# Changing a minibinder against a bacterial SH3 domain-containing protein

The target is an SH3 domain-containing protein from Gammaproteobacteria, and the sequence used here may be just one domain of it.

Target sequence: MKLSLLKLEDKISTPMKILTVIKRHQSNYPHPISFKKGDILSVGRRDEEYEGWLRVTTKDGNEGWAPEQYINVRSRYGIAMENYCAKELDTYVGEQLLVLHELNEWVWVKNSNERCGWVPLKTTK

Starting minibinder, 63 residues: DAAFEAKLEAIREAAKDYSNLGEALMKQDEENGGNMTDEEFDRFFDRLREAGLIPPSAEDLNR

A model of the two together, with the target as the first chain:
Amino acid sequence: MKLSLLKLEDKISTPMKILTVIKRHQSNYPHPISFKKGDILSVGRRDEEYEGWLRVTTKDGNEGWAPEQYINVRSRYGIAMENYCAKELDTYVGEQLLVLHELNEWVWVKNSNERCGWVPLKTTK
Amino acid sequence: DAAFEAKLEAIREAAKDYSNLGEALMKQDEENGGNMTDEEFDRFFDRLREAGLIPPSAEDLNR
């Protein structure tokens, strides 16, 4: 089975899912990190509030949180296994969000303005 | 040891830019049986950092 078929299969298996915001979320990260598959990252501490989030430093020296599932961690360093952006989305109560991914108690969503970002799952239902 | 240094040089020659180094390392490790320890990876990455090819650690940024 080709790798491309496996990735297509994953995309098809994540049907349209809508969540409703029940608690406002506001991001405090004006310069979210991003990295590409194959980037070497410095890996630091784990987040204490949400399991599965690692503190990383990207090649431009910026720091941020990234899911451990996207990183092949080798002690103090890691290799990015996926493209990733840490951008968070500000929300309002009652807002409906299209879920694209769910990971480590957060969701990567798209809002009605076609903007994407991470939102804590606990702020939605 | 000489095997480590040869592996390091082979990876440097295989990689064209920073975004390729991680893939090159993993392919080289896989070709050699996938037995590289975390300690060996740390040693390799420390050499790359000293050469300026990967980001400084969080400790280096706080200097």
């Amino acid at each position: 089975m080709k790798l491309s078929l496996l990735k297509l299969e994953d995309k098809i298996s994540t049907p349209m899912k809508i969540l409703t915001v029940i608690k406002r979320h506001q991001s405090n990260y004006p310069h979210p990190i991003s990295f590409k598959k194959g980037d070497i990252l410095s890996v630091g501490r784990r987040d204490e509030e949400y399991e599965g989030w690692l503190r990383v430093t990207t090649k431009d020296g910026n720091e941020g949180w990234a899911p451990e599932q996207y990183i092949n961690v080798r002690s103090r360093y890691g290799i990015a296994m996926e493209n990733y952006c840490a951008k968070e989305l500000d929300t309002y109560v009652g807002e409906q969000l299209l879920v694209l991914h769910e990971l480590n108690e957060w969701v990567w969503v798209k809002n009605s303005n076609e903007r994407c970002g991470w939102v804590p799952l606990k702020t939605t239902k | 040891d000489a095997a480590f240094e040869a592996k390091l040089e082979a990876i440097r020659e295989a990689a064209k830019d920073y975004s390729n180094l991680g893939e090159a390392l993993m392919k080289q490790d896989e070709e050699n049986g996938g037995n590289m320890t975390d300690e060996e990876f740390d040693r390799f990455f420390d050499r790359l950092r000293e050469a300026g090819l990967i980001p400084p650690s969080a400790e280096d940024l706080n200097r």

The site of interest is a surface of strands and loops formed mainly by target residues K36 to G44, T57 to K59 and N72 to M81. Every structure and binding outcome below came from computation, not experiment. Each trial was compared with the parent sequence, meaning the best design up to that point, and every change was made in the binder.

## Trial 1: L61M

L61M replaced a loop leucine near the binder's C-terminus with the more flexible methionine. The starting design had no reliable placement on the target, so no contacts could be assigned to L61. As far as predicted binding went, the change was neutral. The variant's placement was just as uncertain, and the parent sequence stayed.

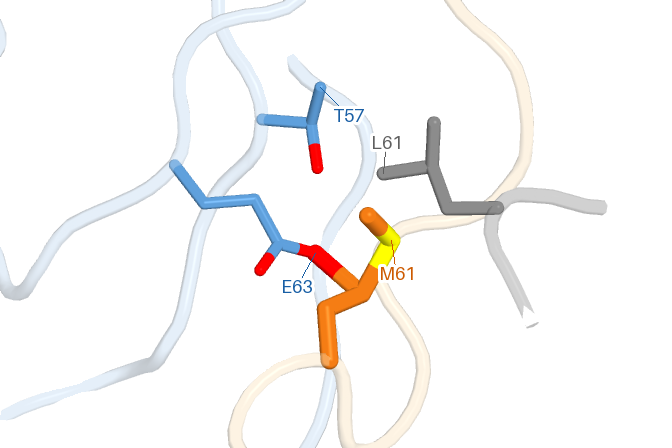
L61M near target T57 and E63, with the old binder laid onto the new pose, the old side chain gray, the new one orange and target residues blue. The close-ups each come from a single predicted structure, whose polar contacts are dashed; the text follows the consensus of the predictions, so the two can differ.

## Trial 2: D46E

D46E lengthened an acidic side chain in helix 3 that had no identifiable partner. When introduced, it had essentially no effect on predicted binding. The extra reach did not settle the binder's position, and the change was set aside.

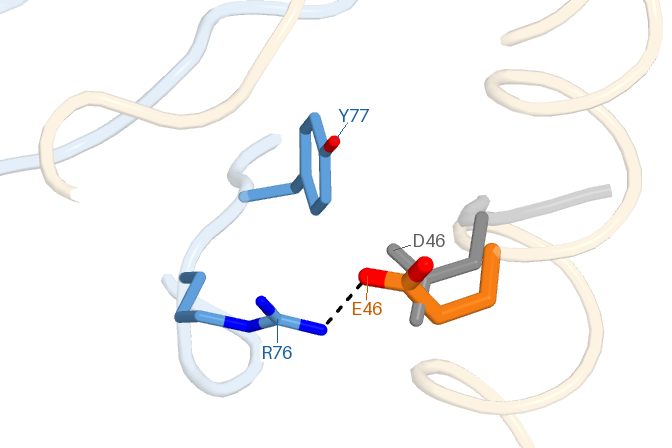
D46E with target R76 and Y77.

## Trial 3: L21V

L21V put a smaller, beta-branched side chain into helix 2, where the leucine's contacts were likewise unknown. The computed outcome for target engagement was no real change. The docking remained doubtful, and L21 was kept.

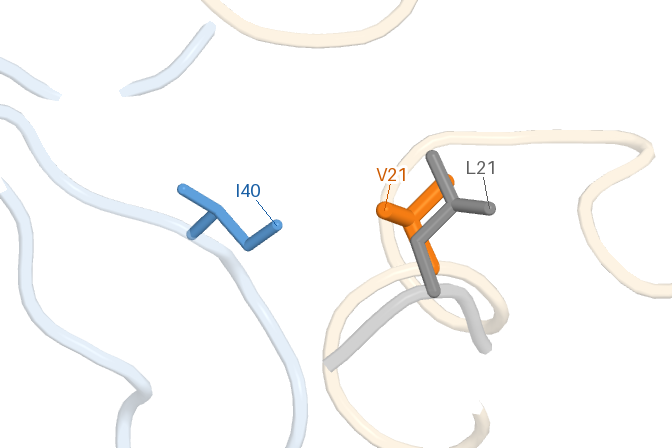
L21V beside target I40.

## Trial 4: M26F/T37V/I54K/L61I

This trial added an aromatic ring to helix 2 and altered three loop residues, including a swap of hydrophobic I54 for lysine. None of the four had established contacts. With these changes made, predicted binding went down. Neither design had a trustworthy pose to explain why, and all four changes were discarded.

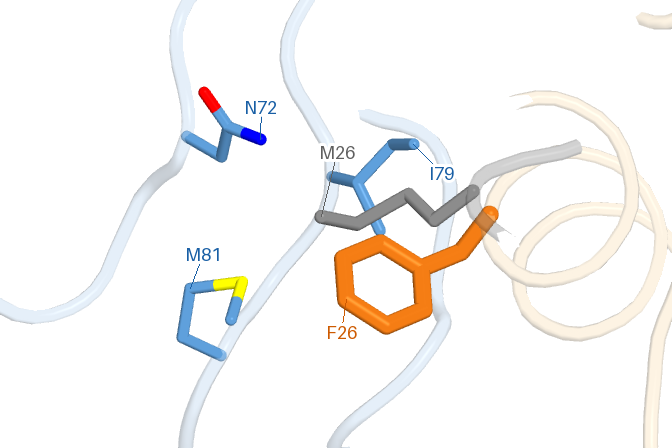
M26F with target N72, I79 and M81.

## Trial 5: Y18K

Y18K exchanged a helix 2 tyrosine, whose partners were undetermined, for a flexible, positively charged lysine. The computed verdict was beneficial, and the variant became the parent sequence. The binder now had a defined pose, with helices 2 and 3 against the target. K18 itself made no persistent contact, so its effect was presumably indirect.

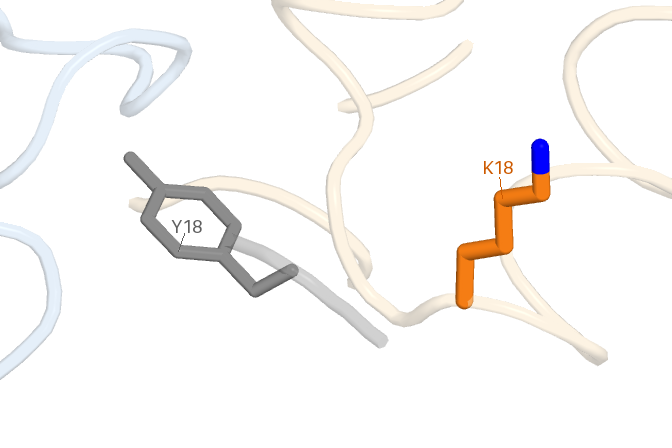
Y18K with the old binder laid onto the new pose and no target residue near enough to draw.

## Trial 6: F41D

F41D placed an acid in helix 3, where the phenylalanine had rested against target R74. For predicted binding, this was detrimental. The pose became unreliable, and F41 stayed. Although aspartate complements arginine's charge, it probably could not replace the broad surface that a ring presents to that long side chain.

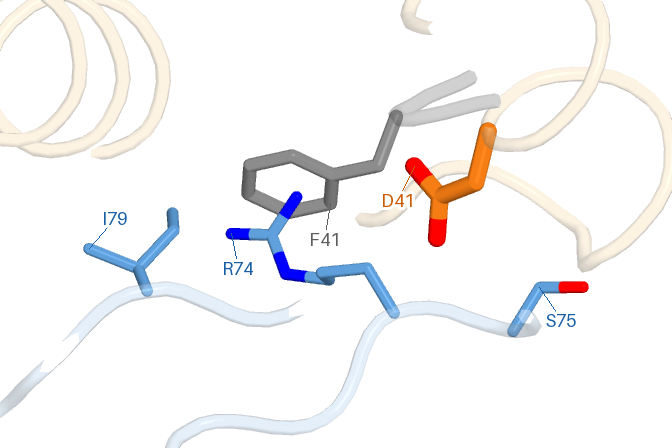
F41D with target R74, S75 and I79.

## Trial 7: F45D

F45D made the same substitution one helical turn later, where F45 nestled among target I40, R74, Y77 and I79. Introducing it severely impaired predicted binding. The binder lost its defined placement, and the change was rejected. The likely cost was twofold: extensive packing was removed, and a charge was put into a largely hydrophobic patch.

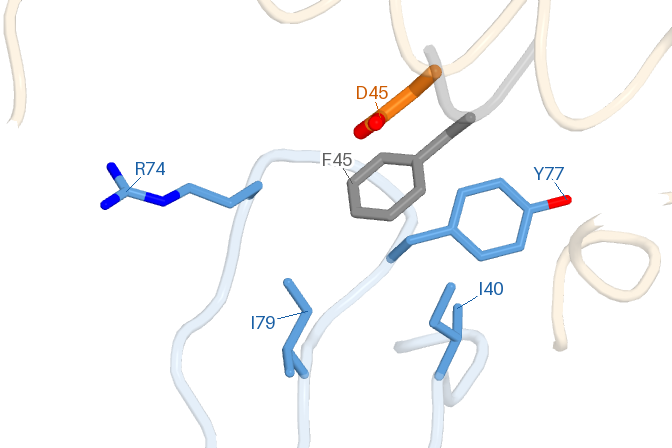
F45D, laid onto the earlier design's pose, with target I40, R74, Y77 and I79.

## Trial 8: L25Y

L25Y enlarged a helix 2 leucine that lay against target I79. The outcome for modelled engagement was a large loss. No dependable pose remained, so L25 was retained. A rigid ring with a polar hydroxyl may have fitted poorly where two aliphatic side chains had met.

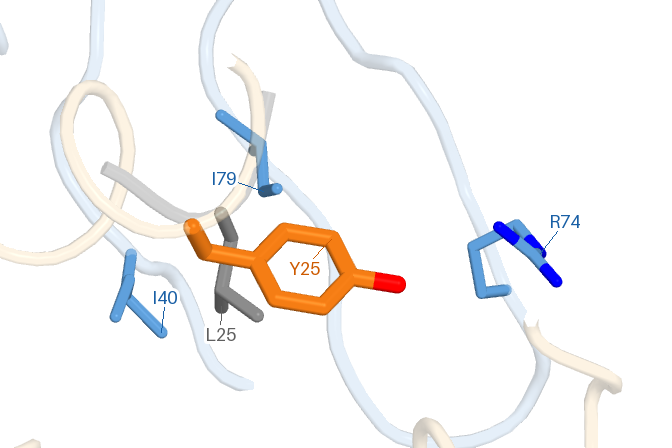
L25Y with target I40, R74 and I79.

## Trial 9: D42S

D42S shortened and neutralized a helix 3 aspartate that hydrogen-bonded to target S75. With this change, expected binding fell. The docking became uncertain, and the parent sequence stood. Serine can also form hydrogen bonds, which suggested that aspartate's reach or charge mattered beside target R74 and R76.

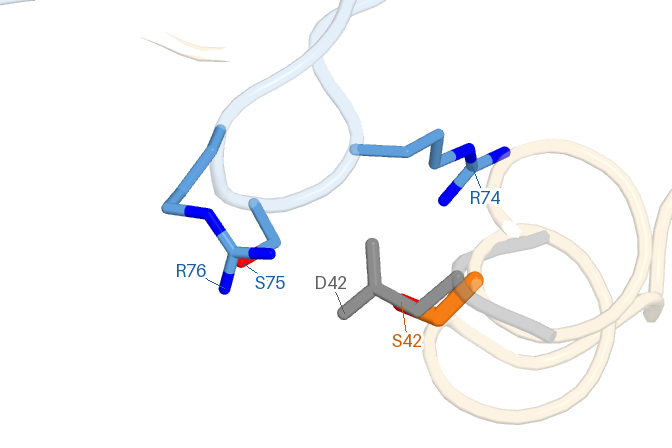
D42S with target R74, S75 and R76.

## Trial 10: D60E

D60E added one methylene to a loop aspartate that formed a salt bridge with target R76. The computed verdict was strongly beneficial, making this the new parent sequence.

E60 gave up that salt bridge and only grazed target Y77. Binder D42 paired with target R76 instead, while binder P55 gained contact with target L41 and T57. The benefit therefore probably came from a rearranged interface, with the arginine held by a helix and the loop seated differently.

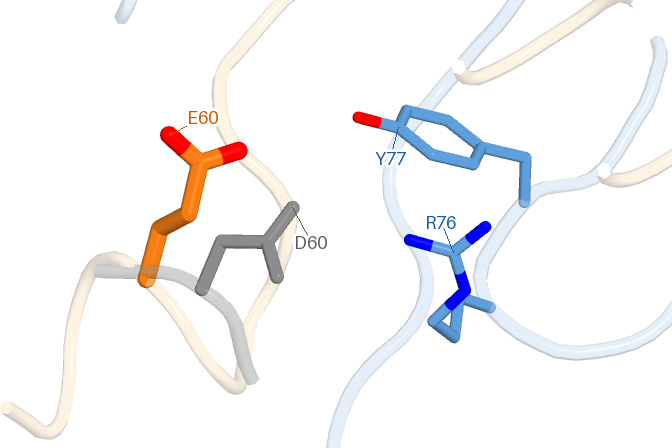
D60E with target R76 and Y77.

## Trial 11: M26L

M26L substituted leucine for a helix 2 methionine that leaned on target I79. In terms of predicted binding, it was neutral. L26 touched both target I79 and M81, but the added contact brought no clear advantage, perhaps because either side chain covered this spot adequately. The parent sequence kept M26.

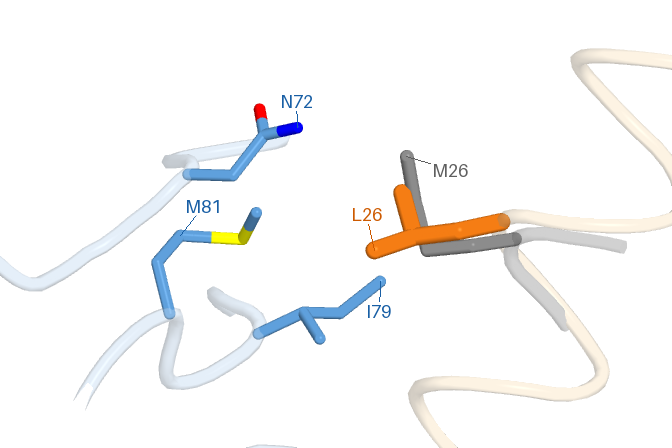
M26L with target N72, I79 and M81.

## Trial 12: M26E/F45A/P55S/L61E

These changes added two acids, removed a ring and replaced a loop proline. M26 had touched target I79, and F45 had sat against target I40, R74 and Y77. P55 had contacted target L41, T57, T58 and K59, with a backbone hydrogen bond to target Y77, while L61 had brushed target T57 and E63. Introduced together, the changes impaired predicted binding and were dropped.

E26 still reached target I79, A45 kept only target Y77, and E61 had no lasting partner. S55 hydrogen-bonded to target S42 and the backbone of target K59 and G61. Meanwhile, binder P56 lost its bond to target S42, and binder S57 lost its hold on target Y77. Binder F41 and D42 gained some packing, apparently too little to compensate. The smaller residue at 45 and the shifted loop were plausible causes, but this trial could not separate them.

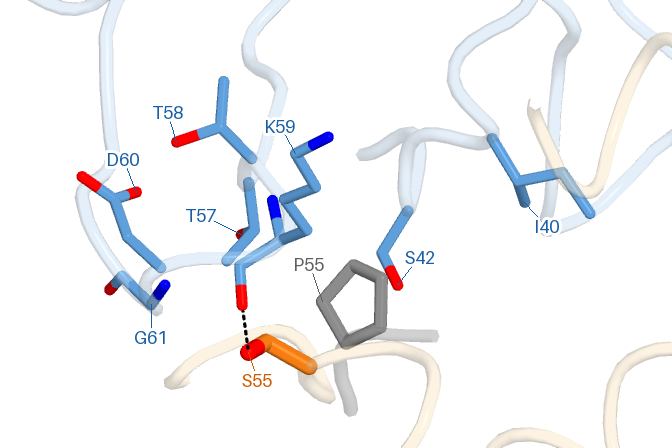
P55S with nearby target residues, including S42, T57, K59 and G61.

## Trial 13: S19H

S19H brought an imidazole ring to a helix 2 position with no consistent target contact. The predicted outcome for engagement was essentially no change. H19 found no steady partner either, which probably explained the indifference, and S19 was kept.

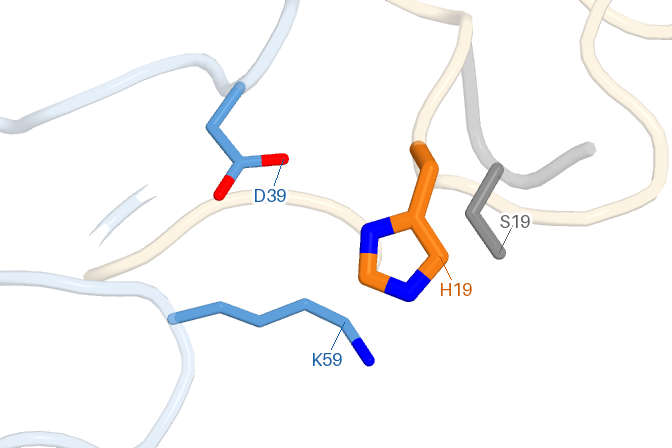
S19H with target D39 and K59.

## Trial 14: R49K

R49K preserved the positive charge of a helix 3 arginine that only skimmed target Y77. With lysine there, predicted binding dropped sharply, and the change was not adopted.

K49 gained a hydrogen bond to target Y77, but the salt bridge from binder D42 to target R76 disappeared, as did the contact between binder P55 and target L41. Arginine may have supported the surrounding arrangement in a way that its slight direct contact did not reveal.

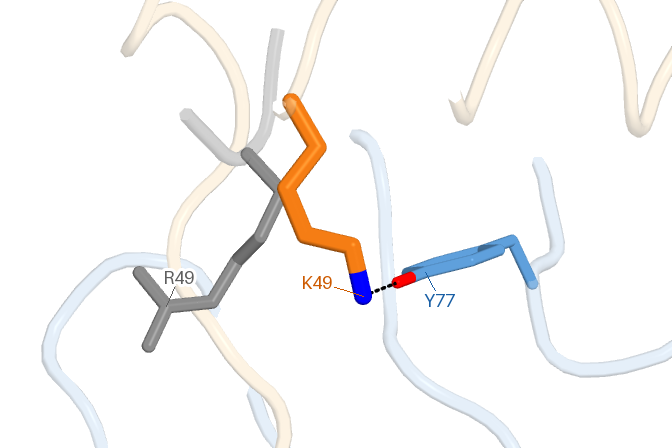
R49K beside target Y77.

## Trial 15: L21R/D38H/F45W/S57T

This trial altered both contacting helices and the following loop. L21 had lightly touched target G38 and I40. D38 had lain against target R74 and S75, forming a salt bridge with the arginine. F45 had contacted target I40, R74 and Y77, and S57 had met that tyrosine through packing and a backbone hydrogen bond.

The computed verdict was strongly detrimental, and the parent sequence stayed. The variant could not be placed reliably. A charge near target I40, removal of an acid and crowding by tryptophan were all possible causes, though none was tested alone.

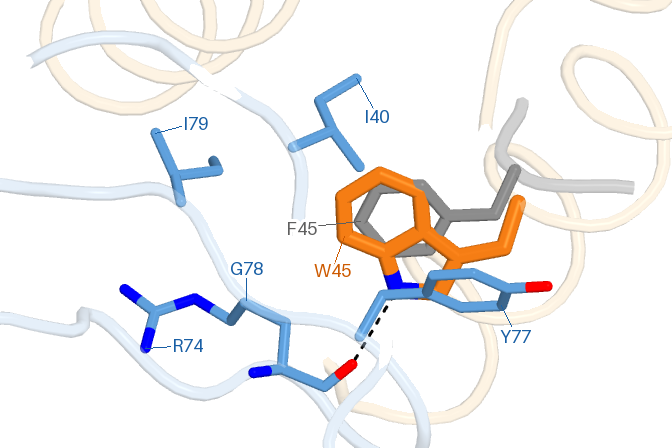
F45W with target I40, R74, Y77, G78 and I79.

## Trial 16: K18Y/N20S/M26L/N35K

These changes restored the original tyrosine, revisited M26L and replaced asparagines in helix 2 and the next loop. Of the old residues, only M26 had a steady contact, with target I79. As far as predicted binding went, the combination was beneficial, and it became the parent sequence.

Y18 lay against target D39, I40 and K59 and hydrogen-bonded to the backbone of that isoleucine. L26 reached target I79 and M81, while S20 and K35 had no regular partners. Binder S19 gained a hydrogen bond to target D39, binder L25 met target I79, and the backbone of binder A58 bonded to target S42, although binder P55 left target L41.

The tyrosine was an appealing explanation, but no variant isolated it in this background. Replacing it had helped in trial 5, so any advantage probably depended on the rest of the sequence.

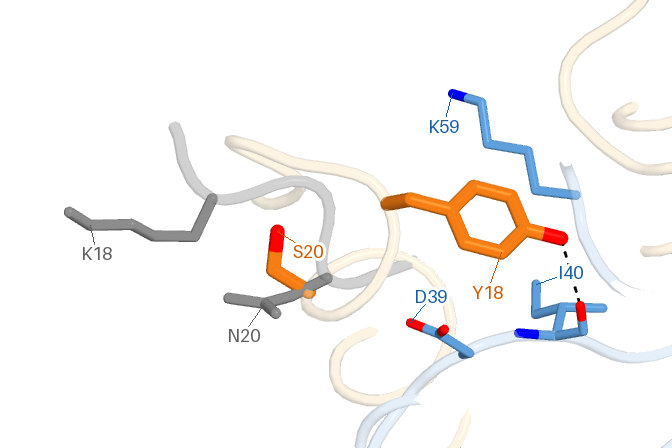
K18Y and N20S with target D39, I40 and K59, the old binder laid onto the new pose.

## Trial 17: D29N

D29N neutralized a helix 2 aspartate in marginal contact with target R74. Its introduction left predicted binding about the same. N29 touched the arginine just as lightly, suggesting that this charge contributed little. A new contact between binder L61 and target T57 brought no evident benefit, and D29 stayed.

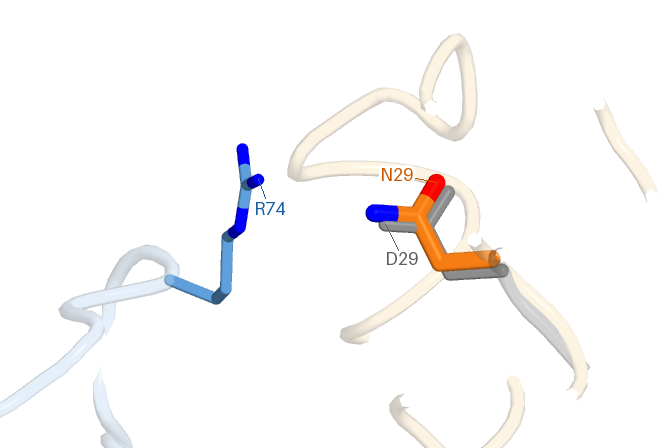
D29N beside target R74.

## Trial 18: P55Q

P55Q replaced the loop proline, which rested on target K59 and made a backbone hydrogen bond to target Y77, with flexible glutamine. The outcome for predicted engagement was a large loss, and P55 was retained.

Q55 hydrogen-bonded to target S42 and the backbone of target K59, and touched target K59 and G61. Binder F45 gained target I79, and binder E60 paired with target R76. However, position 55 lost its bond to target Y77, and binder Y18 lost target D39 and I40. Serine had made a similar switch in trial 12, suggesting that proline's constrained backbone held the loop in a more favorable position.

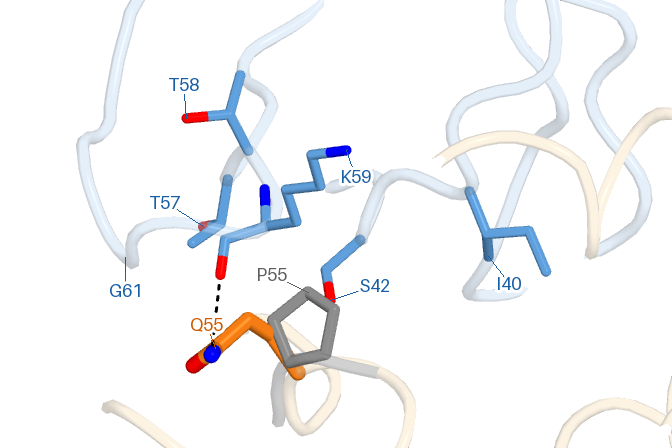
P55Q with target I40, S42, T57, T58, K59 and G61.

## What this target wants from a binder

The best design came from trial 16 and differed from the start by N20S/M26L/N35K/D60E. Its predicted binding was far better than the start's, and its interface was modelled with confidence.

Final sequence: DAAFEAKLEAIREAAKDYSSLGEALLKQDEENGGKMTDEEFDRFFDRLREAGLIPPSAEELNR

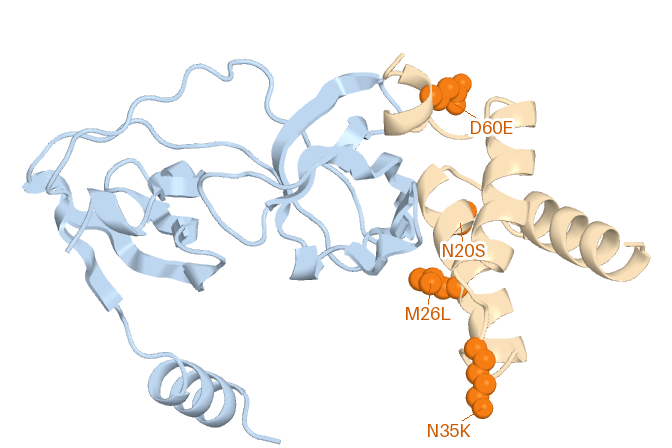
The final complex, with the target pale blue, the binder pale orange and side chains that differ from the start as orange spheres.

The predictions favored hydrophobic coverage of target I40, Y77 and I79, supplied by binder L21, L25, L26, F45 and I54. Phenylalanine suited position 45 and leucine suited 25, while 26 accepted leucine or methionine. In the final pose, binder Y18, S19 and G22 added hydrogen bonds along the strand from target G38 to I40.

The target's arginines were best met by a ring and acids from helix 3. Binder F41 and D38 engaged target R74, while binder D42 and D46 paired with target R76. The predictions also favored R49 and E60, apparently for indirect reasons, and proline at 55, which began a run of backbone hydrogen bonds from binder residues 55 to 58 to target S42 and Y77.

The changes to avoid, by these predictions, were aspartate at 41 or 45, tyrosine at 25, serine at 42, lysine at 49 and a flexible polar residue at 55. A new hydrogen bond was no assurance of better predicted binding when established contacts were lost elsewhere.